Researcher: The target is a bacterial DUF5655 domain-containing protein: MLLSLLSQYLEEVEAIINKLREVYVESYEEEVLAPDRINLQIRIRFLTGYLLELNEAVVVESAQLKYLSYRYHFQDKQNHLIFRYDNAPHFPNLDSFPHHKHLKNKVIATHKPSIDEVVQEVDRFITN

The starting antibody Fv, numbered sequentially along each chain, is: VH: QVQLVQSGAEVKKPGASVKVSCKASGYSLLPYLVNWMRQAPGQGLEWMGWISTDDRSTTYADKFQGRVTFTLDTSISTAYMELSRLRSDDTAVYYCARGPGNRPSLMYWGQGTLVTVSS VL: DVVMTQSPLSLPVTLGQPASISCRSSQSLLYKGLVSLLHWYLQKPGQSPQLLIYLAEFRASGVPDRFSGSGSGTDFTLKISRVEAEDVGVYYCMQDLQTPLTFGQGTKLEIK

Modeller: The structures are computed rather than measured, so every effect on binding is a prediction.

Researcher: What happens with VH N to L at position 102 and VL Y to E at position 54?

Modeller: VH N102 rests against target R21 and hydrogen-bonds to the backbone of L20 and E22. VL Y54 lies against target Y24, E26 and R45, hydrogen-bonding to the latter two. The variant is predicted to bind far more weakly, with no reliable placement on the target. Glutamate may repel E26, though either replacement could be responsible.

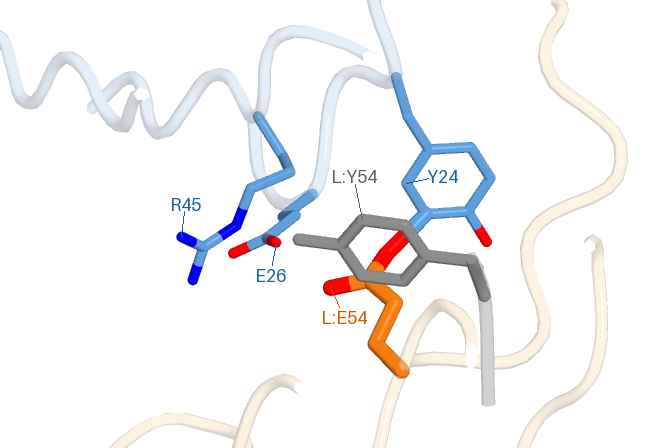
VL Y to E at position 54 near target Y24, E26 and R45, with the old side chain gray, the new one orange and target residues blue. Each close-up shows one of several predicted models, with close polar atoms joined by dashes; the description keeps to bonds found in a majority of the models.

Researcher: And VH P to G at position 100 with VH P to L at position 104?

Modeller: VH P100 sits against target V25, while VH P104 has no stable contact. The score is essentially unchanged, so the starting design remains the parent. Glycine only grazes V25, and leucine brushes target Y24.

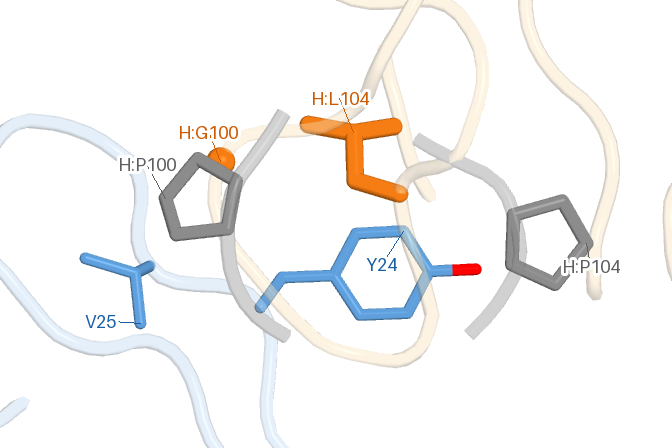
VH P to G at position 100 and P to L at position 104 near target Y24 and V25, with the parent overlaid on the new pose.

Researcher: What about VL K to S at position 32 and VL L to Q at position 55?

Modeller: VL K32 just reaches target E22, and VL L55 presses against target L47. The calculation strongly disfavors the pair and gives no dependable pose. Polar glutamine may suit the hydrophobic L47 poorly, but its effect is not isolated.

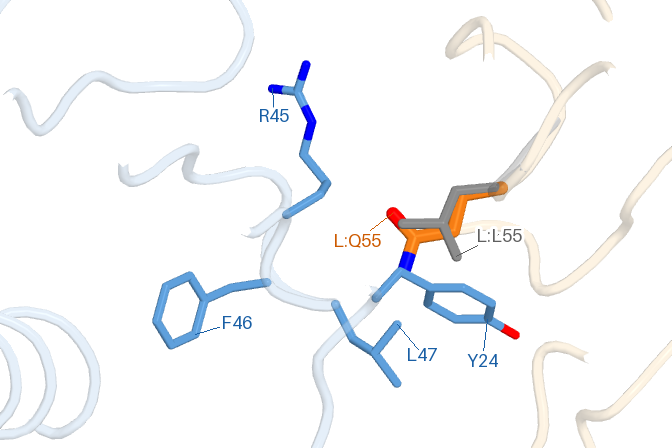
VL L to Q at position 55, overlaid on the parent's pose near target Y24, R45 and L47.

Researcher: How does VH S to H at position 28 fare with VL Y to N at position 54?

Modeller: VH S28 skims target E14, and VL Y54 spans target Y24, E26 and R45. Predicted binding is about level, and the parent stays. Histidine hydrogen-bonds to target E14 and E30. Asparagine keeps Y24 and E26 but loses R45, and the salt bridge from VL E57 to target K77 disappears. Gains and losses may cancel.

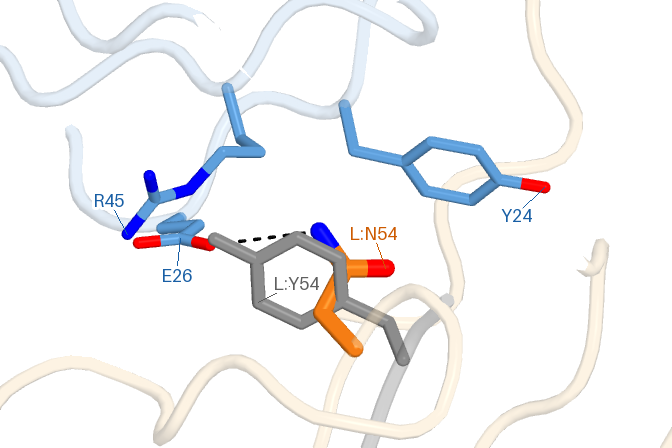
VL Y to N at position 54 beside target Y24, E26 and R45.

Researcher: What of VH N to P at position 102 and VL S to D at position 61?

Modeller: VH N102 bonds to the target backbone, while VL S61 lightly touches target E26 and S27. The calculation has no real preference, so neither is kept. Proline, which cannot donate a hydrogen bond, leans on target V23 instead. The asparagine's bonds therefore seem dispensable here.

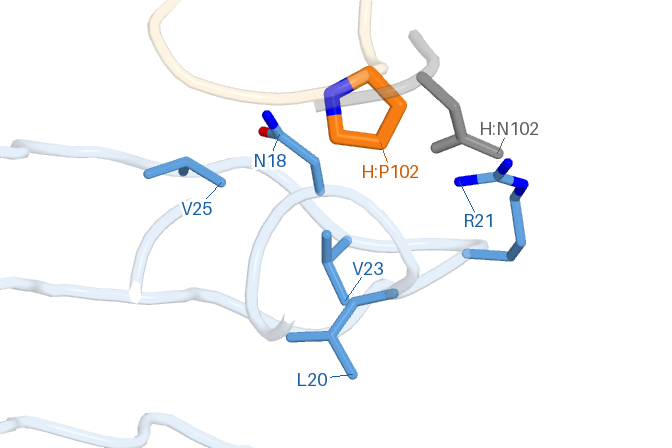
VH N to P at position 102 near target L20, R21 and V23, with the parent overlaid on the new pose.

Researcher: This step pairs VL F to R at position 58 with VL A to L at position 60. What results?

Modeller: VL F58 lies against target R45 and K77, and VL A60 grazes target E26. The pair is expected to hurt, and its pose is uncertain. Arginine between two positive side chains is a plausible cause.

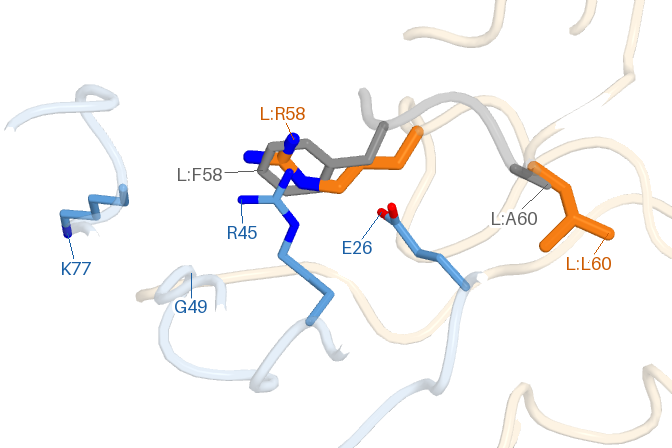
VL F to R at position 58 and A to L at position 60 near target E26, R45 and K77.

Researcher: And VL Y to K at position 31 with VL Y to W at position 54?

Modeller: VL Y31 hydrogen-bonds to target E22 and contacts L47, while VL Y54 bonds to target E26 and R45. This variant is far inferior by the score and cannot be placed confidently. Lysine lacks the ring, and the bulkier tryptophan lacks the hydroxyl, so either could spoil the fit.

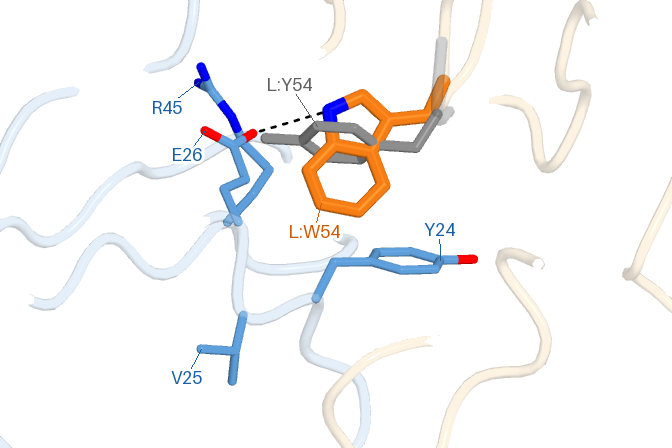
VL Y to W at position 54 beside target Y24, E26 and R45.

Researcher: What follows from VH M to K at position 107 and VL A to L at position 60?

Modeller: Both old residues meet target E26, the alanine only faintly. The variant is predicted to bind more tightly and becomes the parent. Lysine hydrogen-bonds to the E26 backbone, and leucine settles against that residue. The pose shifts, bringing VH P100 and VH R103 onto target Y24, while VL Y31 loses target E22. A positive charge and fuller packing near E26 could both contribute. The same leucine appeared with arginine at VL 58, which casts further suspicion on that arginine.

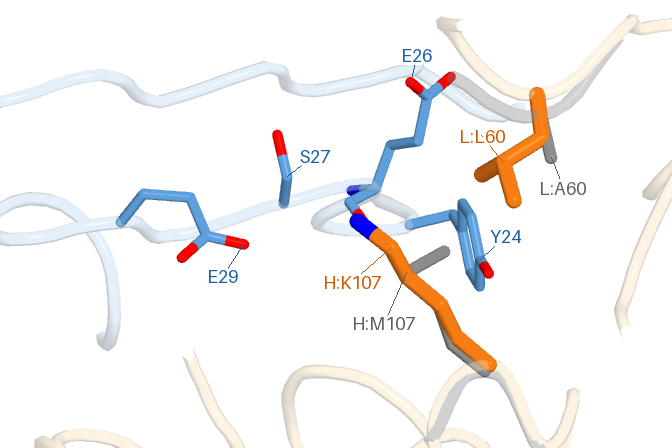
VH M to K at position 107 and VL A to L at position 60 near target E26 and S27, with the previous parent overlaid on the new pose.

Researcher: How about VH L to I at position 29 and VL F to E at position 58?

Modeller: VH L29 contacts target E14, and VL F58 still covers target R45 and K77. Much weaker binding is predicted, without a trustworthy pose. Glutamate complements those charges, so the ring's packing may matter more than charge, although the isoleucine could share the blame.

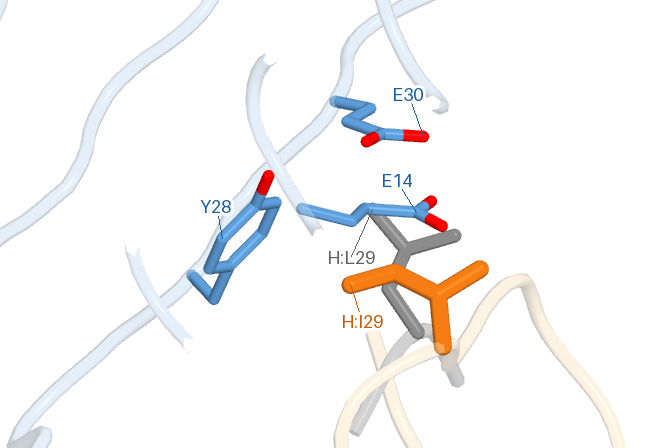
VH L to I at position 29 near target E14, Y28 and E30.

Researcher: What do VH P to T at position 100 and VH R to I at position 103 do?

Modeller: VH P100 lies along target Y24, V25 and E26, and VH R103 rests on Y24. The calculation disfavors this step. Threonine hydrogen-bonds to the V25 backbone, but isoleucine scarcely reaches Y24. Lost packing around that ring may outweigh the new bond.

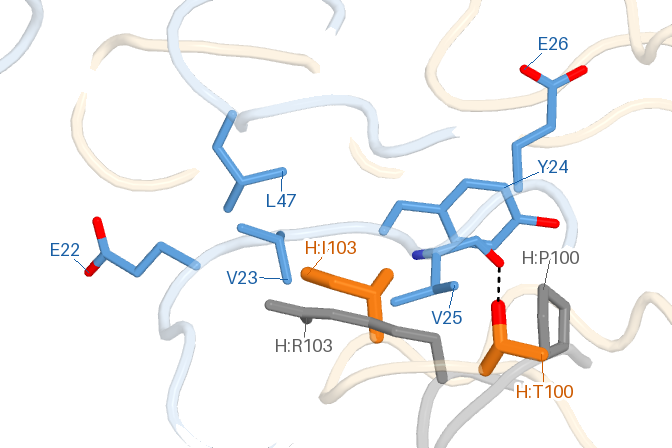
VH P to T at position 100 and R to I at position 103 near target Y24, V25 and E26.

Researcher: And VH Y to K at position 108 with VL L to V at position 55?

Modeller: Both have only light contacts, VH Y108 with target S27, Y28 and E29, and VL L55 with target Y24, R45 and L47. The pair is expected to hurt considerably. Lysine finds no stable partner, while valine meets Y24. Contacts elsewhere vanish, including a hydrogen bond from VL S61 to target E26, so the old residues may help seat their neighbors.

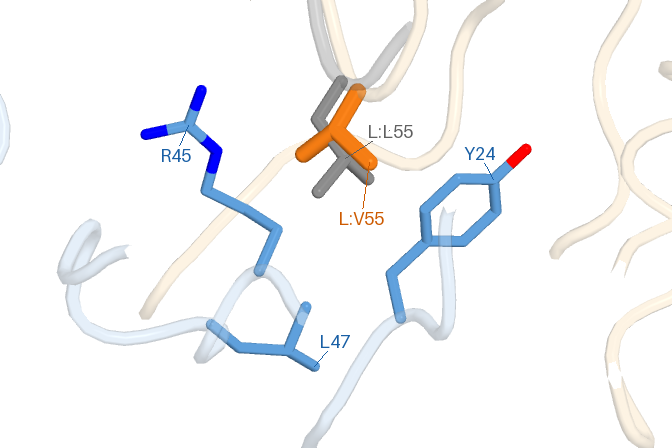
VL L to V at position 55 beside target Y24, R45 and L47.

Researcher: What about VH S to L at position 105 alone?

Modeller: VH S105 touches and hydrogen-bonds to target Y24. The replacement is predicted to bind far more tightly and is carried forward. Leucine keeps the contact without the bond, probably giving the ring a better hydrophobic partner. VH L30 also gains target E14, I17 and Y28, while VH P100 and VL Y54 leave Y24, so some benefit may be indirect.

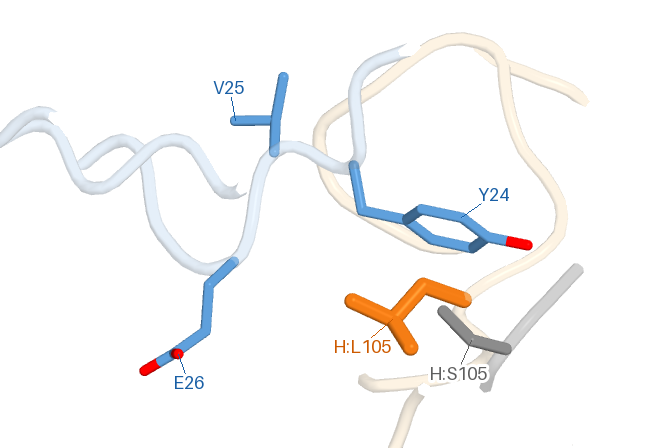
VH S to L at position 105 near target Y24, V25 and E26.

Researcher: How do VL Y to L at position 31 and VL F to L at position 58 compare?

Modeller: In this parent, VL Y31 again bonds to target E22 and lies against L47, while VL F58 contacts target R45 and K77. By the score, the variant is much inferior. VL L31 loses E22 and hardly reaches L47, and VL L58 keeps only R45. Hydrophobicity alone apparently cannot replace at least one of these rings.

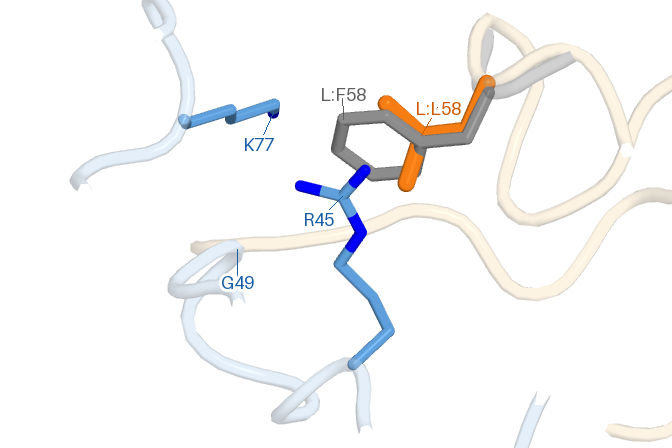
VL F to L at position 58 beside target R45, G49 and K77.

Researcher: And VH L to Y at position 29?

Modeller: VH L29 leans on target E14. Predicted binding hardly moves, so the parent stays. Tyrosine adds target E30, but the extra contact brings no evident benefit.

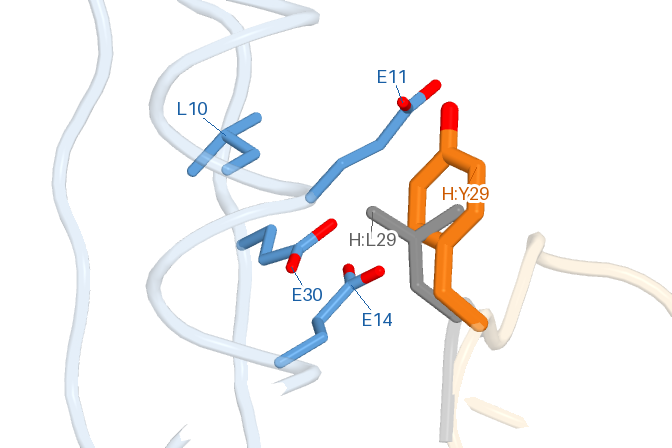
VH L to Y at position 29 near target E14 and E30.

Researcher: What does VL L to Q at position 34 do?

Modeller: VL L34 touches target L47 and T48. The variant scores about the same and is not kept. Glutamine holds only T48, suggesting that L47 contact from this position matters little.

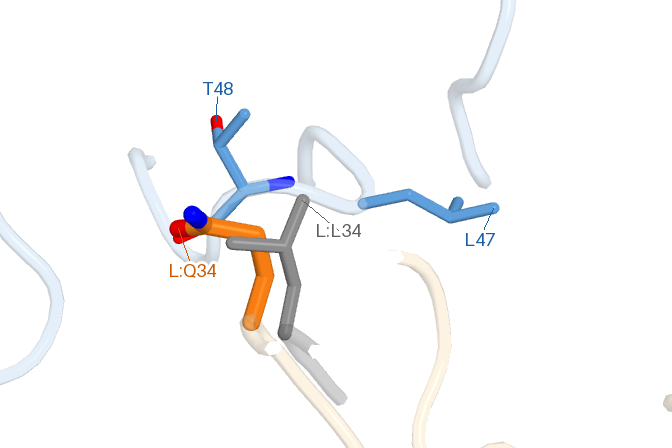
VL L to Q at position 34 beside target L47 and T48.

Researcher: What about VH L to G at position 29 with VL V to L at position 35?

Modeller: VH L29 contacts target E14, and VL V35 contacts target L47. The calculation favors the pair, and both are kept. Glycine nearly loses E14, while VL L35 stays against L47 and adds a hydrogen bond between their backbones. That bond may explain the gain, though neither replacement is isolated.

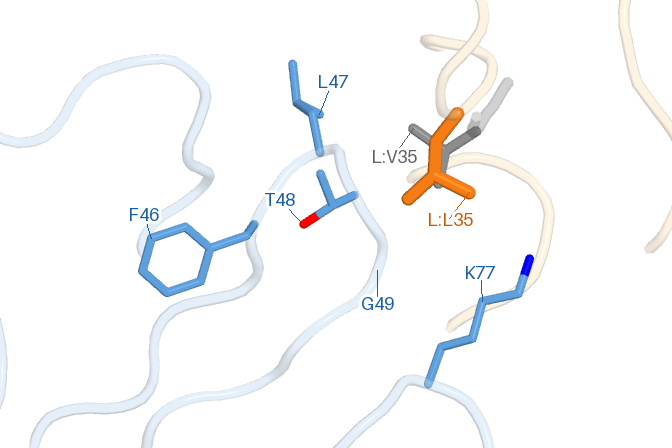
VL V to L at position 35 near target F46, L47 and T48.

Researcher: Which design ranks highest overall?

Modeller: It carries VH G29, L105 and K107 with VL L35 and L60, and is predicted to bind far more tightly than the start, with a confidently modelled interface: VH: QVQLVQSGAEVKKPGASVKVSCKASGYSGLPYLVNWMRQAPGQGLEWMGWISTDDRSTTYADKFQGRVTFTLDTSISTAYMELSRLRSDDTAVYYCARGPGNRPLLKYWGQGTLVTVSS VL: DVVMTQSPLSLPVTLGQPASISCRSSQSLLYKGLLSLLHWYLQKPGQSPQLLIYLAEFRLSGVPDRFSGSGSGTDFTLKISRVEAEDVGVYYCMQDLQTPLTFGQGTKLEIK

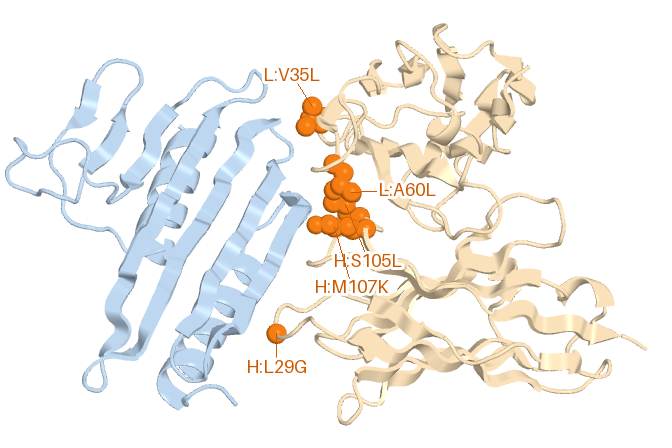
The whole complex, with the target pale blue, the binder pale orange and side chains that differ from the start as orange spheres.

Researcher: What does this target want from a binder?

Modeller: The predictions favor nonpolar packing around target Y24 and L47. Leucine at VH 105 has the clearest support, with VH R103 also covering Y24 and leucines at VL 35, 37 and 55 surrounding L47. Around target E26, they favor VH K107 and VL L60 together, alongside hydrogen bonds from VL Y54. VH L30 supplies a broad hydrophobic contact at the target's helix.

They also favor keeping aromatic rings at VL 31, facing target E22 and L47, and at VL 58, facing target R45 and K77. VH 29 and VL 34 appear more tolerant. The calculation disfavors charge or leucine at VL 58, lysine or leucine at VL 31, glutamate or tryptophan at VL 54, and glutamine or valine at VL 55, though each of those warnings comes from paired replacements.